The target is the RiboL-PSP-HEPN domain-containing protein from Mycolicibacterium fortuitum.

Target sequence: MPKKQSIKLAVKQFLDDLNETDEFLKEIGMNQLSKSTTSRAYEWALIEVYRSFEKLMLNVLVAHLNENPQHFSTTTGTTFPRHMKTEVCQHLVTNGGYFDFKGREGLLKEVKRVVPAEHWLYKELKKQTYSESLSNLVALRNYAAHGSEQSKQAVKKALGHLKLGSAGSWAKVSGRFEKLTANLRALAEEIEKQARF

Starting minibinder sequence: MSVKEIEELFEELLEIMKGRRGYSSEEGYYLAFGLAFKLFRAKSTMSPEDRKEYRKLLNKAFSNPEKFDEDFFELLQFVRKWIKKLVERR

Folding the sequences together gives this model.
Amino acid sequence: MPKKQSIKLAVKQFLDDLNETDEFLKEIGMNQLSKSTTSRAYEWALIEVYRSFEKLMLNVLVAHLNENPQHFSTTTGTTFPRHMKTEVCQHLVTNGGYFDFKGREGLLKEVKRVVPAEHWLYKELKKQTYSESLSNLVALRNYAAHGSEQSKQAVKKALGHLKLGSAGSWAKVSGRFEKLTANLRALAEEIEKQARF
Amino acid sequence: MSVKEIEELFEELLEIMKGRRGYSSEEGYYLAFGLAFKLFRAKSTMSPEDRKEYRKLLNKAFSNPEKFDEDFFELLQFVRKWIKKLVERR
Repeated sequence: MPKKQSIKLAVKQFLDDLNETDEFLKEIGMNQLSKSTTSRAYEWALIEVYRSFEKLMLNVLVAHLNENPQHFSTTTGTTFPRHMKTEVCQHLVTNGGYFDFKGREGLLKEVKRVVPAEHWLYKELKKQTYSESLSNLVALRNYAAHGSEQSKQAVKKALGHLKLGSAGSWAKVSGRFEKLTANLRALAEEIEKQARF
Repeated sequence: MSVKEIEELFEELLEIMKGRRGYSSEEGYYLAFGLAFKLFRAKSTMSPEDRKEYRKLLNKAFSNPEKFDEDFFELLQFVRKWIKKLVERR
């Protein structure tokens, strides 16, 4: 693990993870799998994409906190020095736990702890362009991982569907998974474009 | 991904596959895809012959859900042999 977090490196890692996920799905012969196995492959892929996006966002926040802790110091009431070690920043962002943004609103709340509302990162993440994809990713991943009736109802509400099978049966329909990941790629690419470190 | 990380996942999956009544088909598939993905990411460390066998066994394991346990176990046996080669070369 590098000592200092780079946003450009974090974005590269995320895009590579998505590309590897796509290439892996191709390698296991998606067109020769049963419908049931195909659904399970897409459930795995939803969980992996969610994990990759969580990692991207954590690394982006850690990089900002490492570079300039001023806003975080204000929001927490504790003065923090510049250029804290990556491990320290990770601990501060996660409150010593794990990073779980719990949807678009939760992500925006976590981002505002680290950067002010006028910062380019917050403004970009707030754009309506990404709203549907972020909400759908969270709901689908929770259903894929847990299978509960509560998570199923959350997906039905997010997608606007009265009938729903598994998260994988939804995601395997041509175009759906691709659209979801395309919006995440676009967000990551814009983050890379605007990053100065 | 390190050989050590693959070894650890392999041992975990082997214990799950040996279990008679604790294996969940959904949990098993998720872990199997996870191992297969880690092997896919490590394929550059395999010889060309081992990569060819890996791909054959991987595709077989996921092609027929009725034989998944048997076919995935065959993939795990390949992984064990491959790990042994890497360790012995050191």

Every structure and outcome here is a computed prediction, and no binding was measured.

## Y30W+F37N

On the binder's second helix, Tyr30 rests against the target's Trp44 and Ile47, and Phe37 against its Glu20, Phe24 and Trp44. What does Y30W+F37N do? Predicted affinity falls sharply from the starting design, our first baseline, and no reliable pose emerges. Small, polar asparagine probably cannot cover this aromatic surface, though the bulkier tryptophan may share the blame.

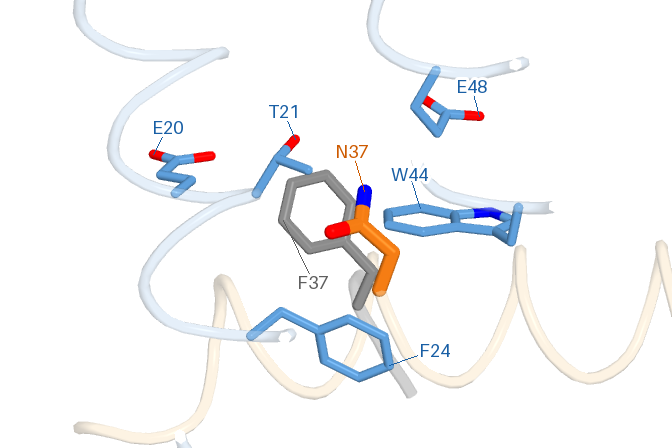
F37N near the target's Glu20, Phe24 and Trp44, with the old side chain gray, the new one orange and target residues blue. Dashes in these pictures mark polar contacts in a single prediction; the text follows the consensus of the predictions, so the two can differ.

## F37T+P65Y

What if F37T replaces that same ring while P65Y changes a loop proline that grazes the target's Ser34 and Thr37? The mutant scores far below the baseline and cannot be placed with confidence. Threonine may leave the aromatic surface exposed, but the loop mutation clouds the cause.

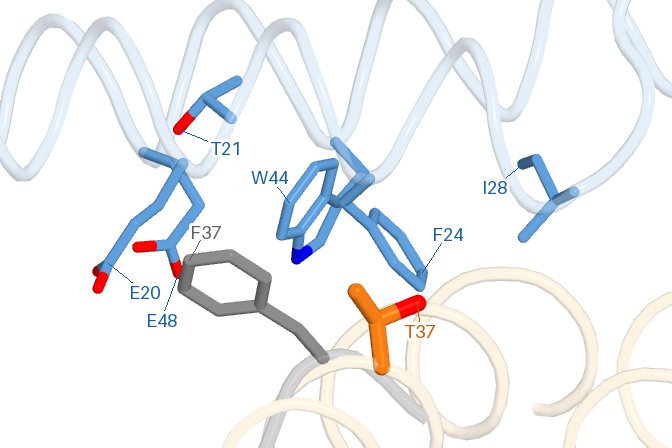
F37T, overlaid on the earlier pose, near the target's Phe24 and Trp44.

## F33L+P65G

The binder's Phe33, also on helix 2, nestles among the target's Phe24, Ile28, Arg40, Ala41 and Trp44. How does F33L+P65G fare? Predicted binding is greatly reduced, with no dependable pose. Leucine may fill the site less well than a flat ring, and glycine may loosen the loop.

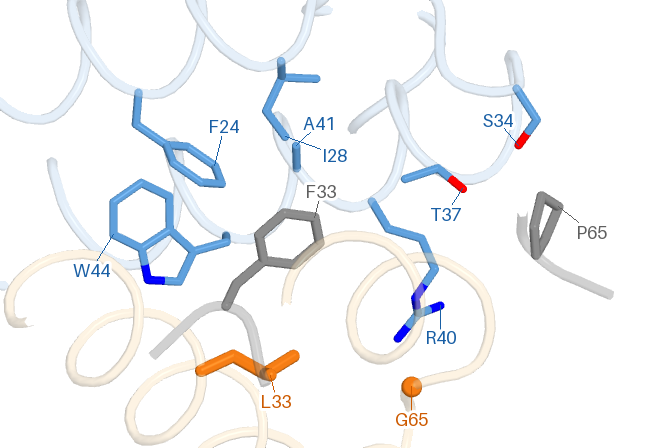
F33L+P65G with the target's Phe24, Ile28, Thr37 and Trp44.

## Y29F+F33Y

The binder's Tyr29 leans on the target's Arg40, a helical turn from Phe33. What happens when Y29F+F33Y moves a hydroxyl from one ring to the other? The mutant is far inferior by the score, and its placement is uncertain. Burying a hydroxyl at position 33 could be costly, although neither mutation is tested alone.

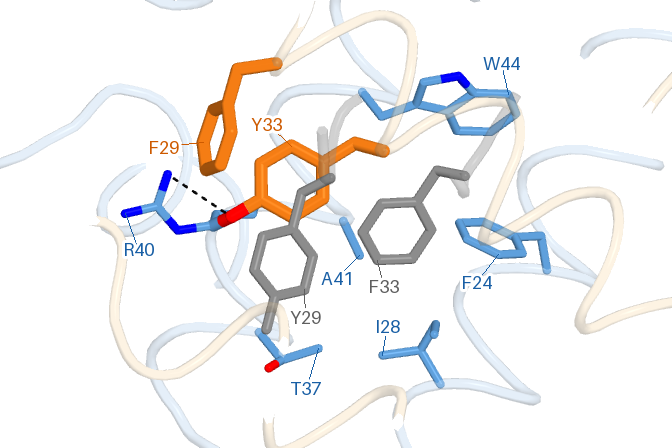
Y29F+F33Y with the target's Phe24, Arg40 and Trp44.

## R41M

Further along helix 2, Arg41 forms salt bridges with the target's Asp17 and Glu20. What follows when R41M removes the charge? Predicted affinity falls. The binder adopts a different pose, with Met41 against the target's Phe24, Glu27 and Ile28, which suggests that the salt bridges help set its position.

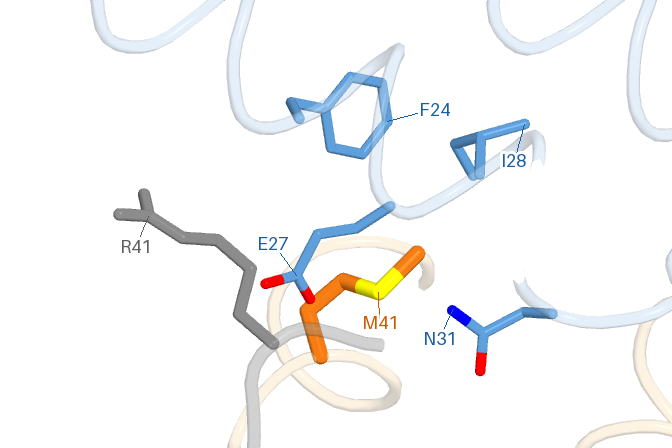
R41M near the target's Phe24, Glu27 and Ile28, with the old binder overlaid on the new pose.

## K43R

Nearby, the binder's Lys43 has no lasting contact with the target. Does K43R, which keeps the charge, matter? Predicted binding is improved, and this mutant becomes the baseline. Arg43 takes over the salt bridge to the target's Glu20, while Arg41 keeps its bridge to Asp17 and now packs against both acids. Arginine's longer reach probably lets each acid have its own partner.

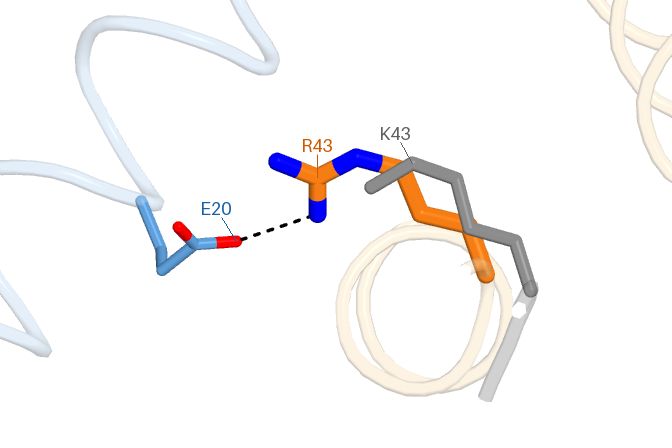
K43R beside the target's Glu20.

## F40I

The binder's Phe40 lies across the target's Glu23, Phe24 and Glu27. What comes of F40I, which trades one hydrophobic side chain for another? The mutant scores far below the baseline and yields no trustworthy pose. This single mutation suggests that shape matters: short, branched isoleucine probably cannot span the surface that the ring covers.

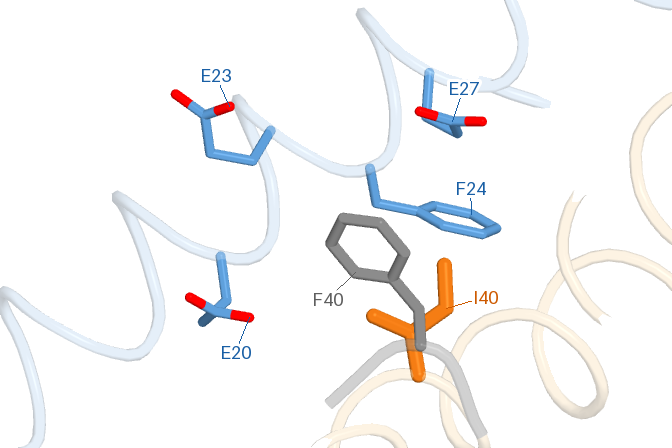
F40I, overlaid on the earlier pose, near the target's Glu23, Phe24 and Glu27.

## R43Y+S63N

The binder's Arg43 pairs with the target's Glu20, while Ser63, on helix 3, only brushes the target's Asn31 and Leu33. Where does R43Y+S63N land? Predicted affinity falls steeply, leaving the pose unresolved. Tyrosine cannot form the salt bridge, a plausible cause, though Asn63 may contribute.

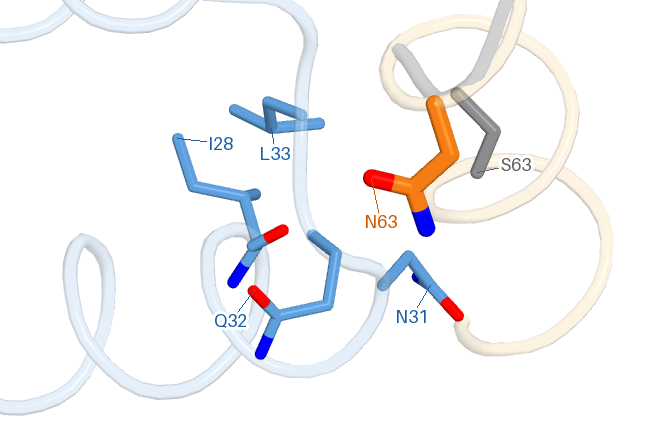
S63N, overlaid on the earlier pose, near the target's Asn31 and Leu33.

## A36F

The binder's small Ala36 touches the target's Phe24. What does a ring do here, in A36F? Predicted binding is greatly reduced. Phe36 finds no stable contact, the binder's Asn59 stops packing on the target's Asn31, and its Lys38 approaches the like-charged target Arg51. The ring probably lacks room and disturbs the fit around it.

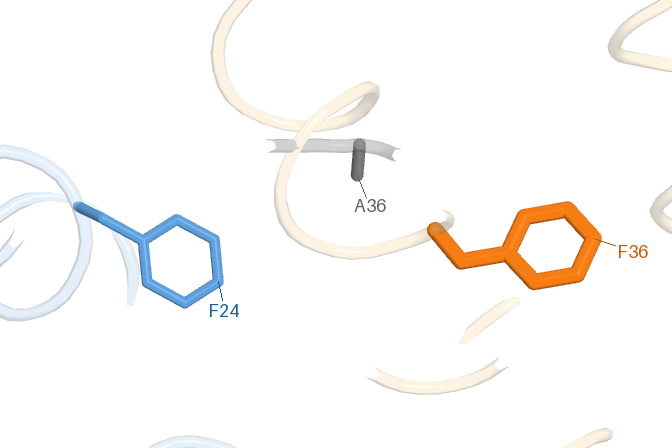
A36F beside the target's Phe24.

## E27Y+Y29M

Early in helix 2, the binder's Glu27 makes no consistent contact, and Tyr29 sits against the target's Arg40. How does E27Y+Y29M compare? It is superior by the score, and both mutations enter the baseline. Tyr27 also stays clear of the target, Met29 keeps the Arg40 contact, and the binder's Glu26 now packs there too. Flexible methionine may make room for its neighbor, but the credit belongs to the pair.

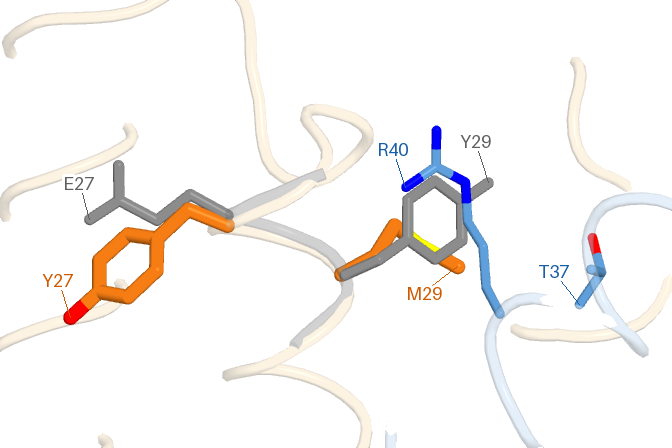
E27Y+Y29M with the target's Thr37 and Arg40.

## M29W+F37I

In this baseline, Met29 meets the target's Arg40, and Phe37 spans its Glu20, Thr21, Phe24, Trp44 and Glu48. What is the effect of M29W+F37I? Predicted affinity falls a long way, and no convincing pose appears. Isoleucine may cover too little of Phe37's site, or tryptophan may crowd position 29.

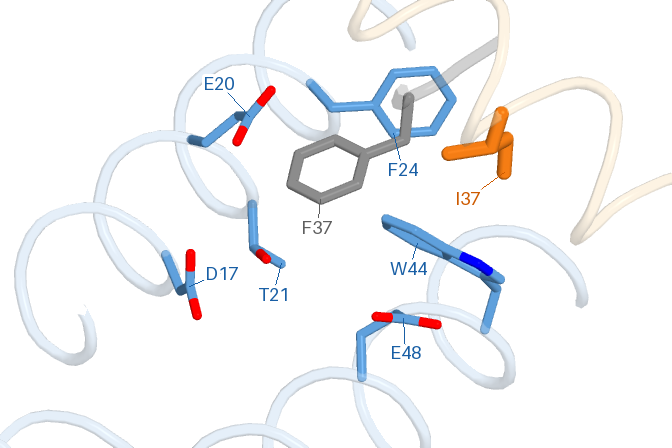
F37I near the target's Glu20, Phe24, Trp44 and Glu48.

## E7R+G34E

The binder's Glu7, on helix 1, has no regular target partner, and Gly34, on helix 2, just skims the target's Trp44. What does E7R+G34E bring? The mutant scores above the baseline and replaces it. Glu34 hydrogen-bonds to Trp44 and forms a salt bridge with the target's Arg51, despite lying near the like-charged Glu48. The binder's Phe62 also gains contact with the target's Thr37. Since Arg7 finds no partner, Glu34 is the likelier cause, though it is not tested alone.

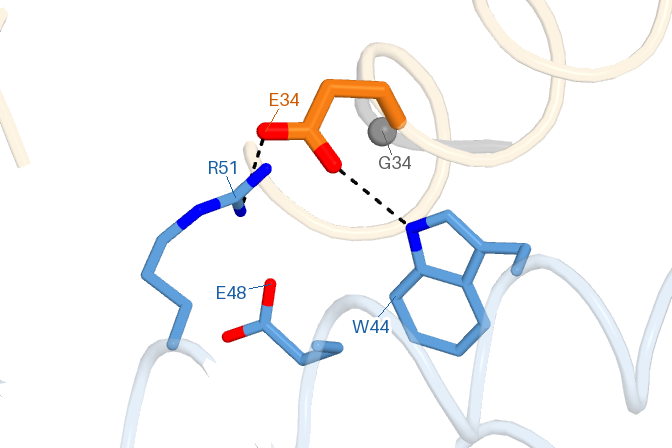
G34E with the target's Trp44, Glu48 and Arg51.

## N59F+F73E

On helix 3, Asn59 packs against the target's Asn31 and hydrogen-bonds to it, including through the backbone. Phe73, on helix 4, has no steady target contact. How does N59F+F73E turn out? Predicted binding is reduced. Phe59 rests on the target's Gln32 instead, Glu73 makes no contact, and the binder's Arg41 loses its packing on Asp17 and Glu20. The missing hydrogen bonds may explain this, but Glu73 could also unsettle the binder's fold.

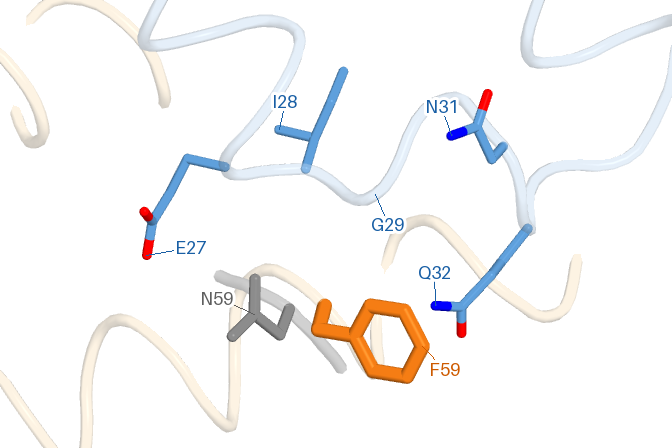
N59F near the target's Asn31 and Gln32.

## M29E+F37W

The binder's Met29 now touches the target's Thr37 as well as Arg40, and Phe37 still covers the stretch from Glu20 to Glu48. What about a charge and a larger ring, M29E+F37W? The mutant is far inferior by the score. Glu29 gains a salt bridge to Arg40 but loses Thr37, and Trp37 keeps Phe24, Trp44 and Glu48 but loses Glu20 and Thr21. The binder's Tyr30 gives up a hydrogen bond to the target's Arg51, and Arg41 its packing on Asp17. A poorer overall fit seems to outweigh the new salt bridge.

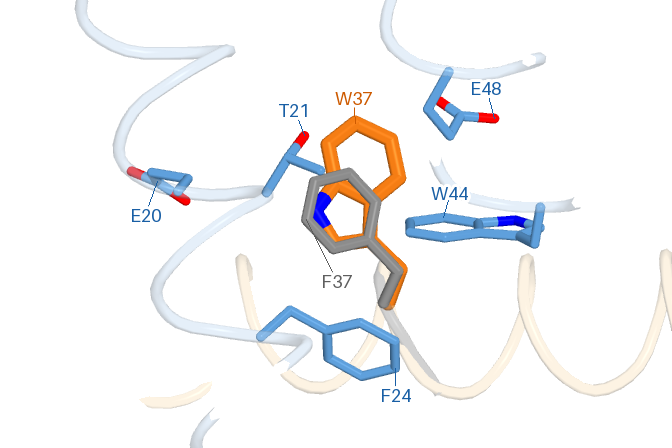
F37W near the target's Glu20, Thr21, Phe24 and Trp44.

## R41F

The binder's Arg41 packs against the target's Asp17 and Glu20 and pairs with the charge of Asp17. What does an aromatic ring do in its place, in R41F? Predicted affinity falls sharply, with no reliable pose. Like methionine earlier, phenylalanine offers these acids no positive charge, which probably explains both results.

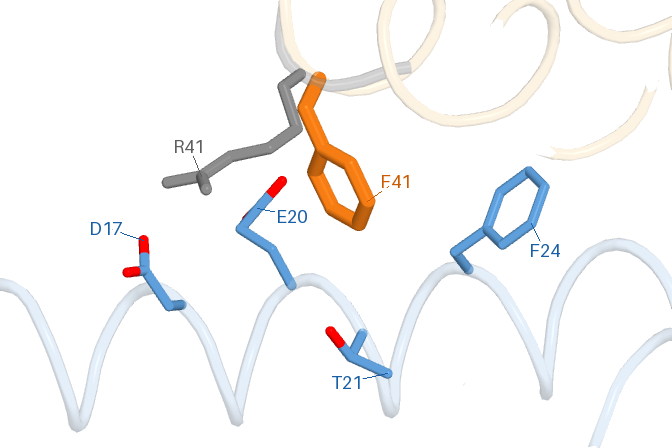
R41F, overlaid on the earlier pose, near the target's Asp17 and Glu20.

## What the predictions favor

The best design carries E7R+E27Y+Y29M+G34E+K43R. It scores far above the start, and its interface is predicted with confidence.

Final sequence: MSVKEIRELFEELLEIMKGRRGYSSEYGMYLAFELAFKLFRARSTMSPEDRKEYRKLLNKAFSNPEKFDEDFFELLQFVRKWIKKLVERR

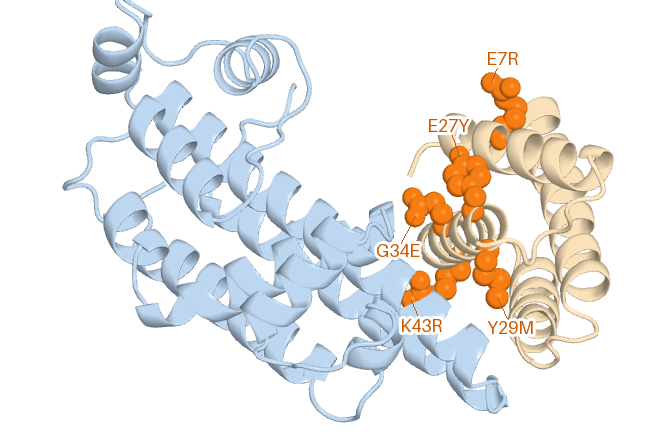
The final complex, with the target pale blue, the binder pale orange and the side chains that differ from the start as orange spheres.

So what does this target want? The predictions favor a helix that presents phenylalanines at binder positions 33, 37 and 40 to the surface around the target's Phe24 and Trp44, with a small alanine at 36. Only positions 36 and 40 are mutated alone, so the case for 33 and 37 rests on paired mutations. The binder's Tyr30 extends this cover to the target's Ile47, Met29 meets Thr37 and Arg40, and Leu58 and Phe62 on helix 3 close over Ile28.

Around that core, the predictions favor matched polar partners: binder arginines at 41 and 43 for the target's Asp17 and Glu20, glutamate at 34 for its Trp44 and Arg51, and asparagine at 59 for its Asn31. The binder's Arg55, never varied, pairs with the target's Glu27. The changes to avoid are shrinking or reshaping the central rings, adding bulk at 36, and trading charged or hydrogen-bonding side chains at the rim for hydrophobic ones.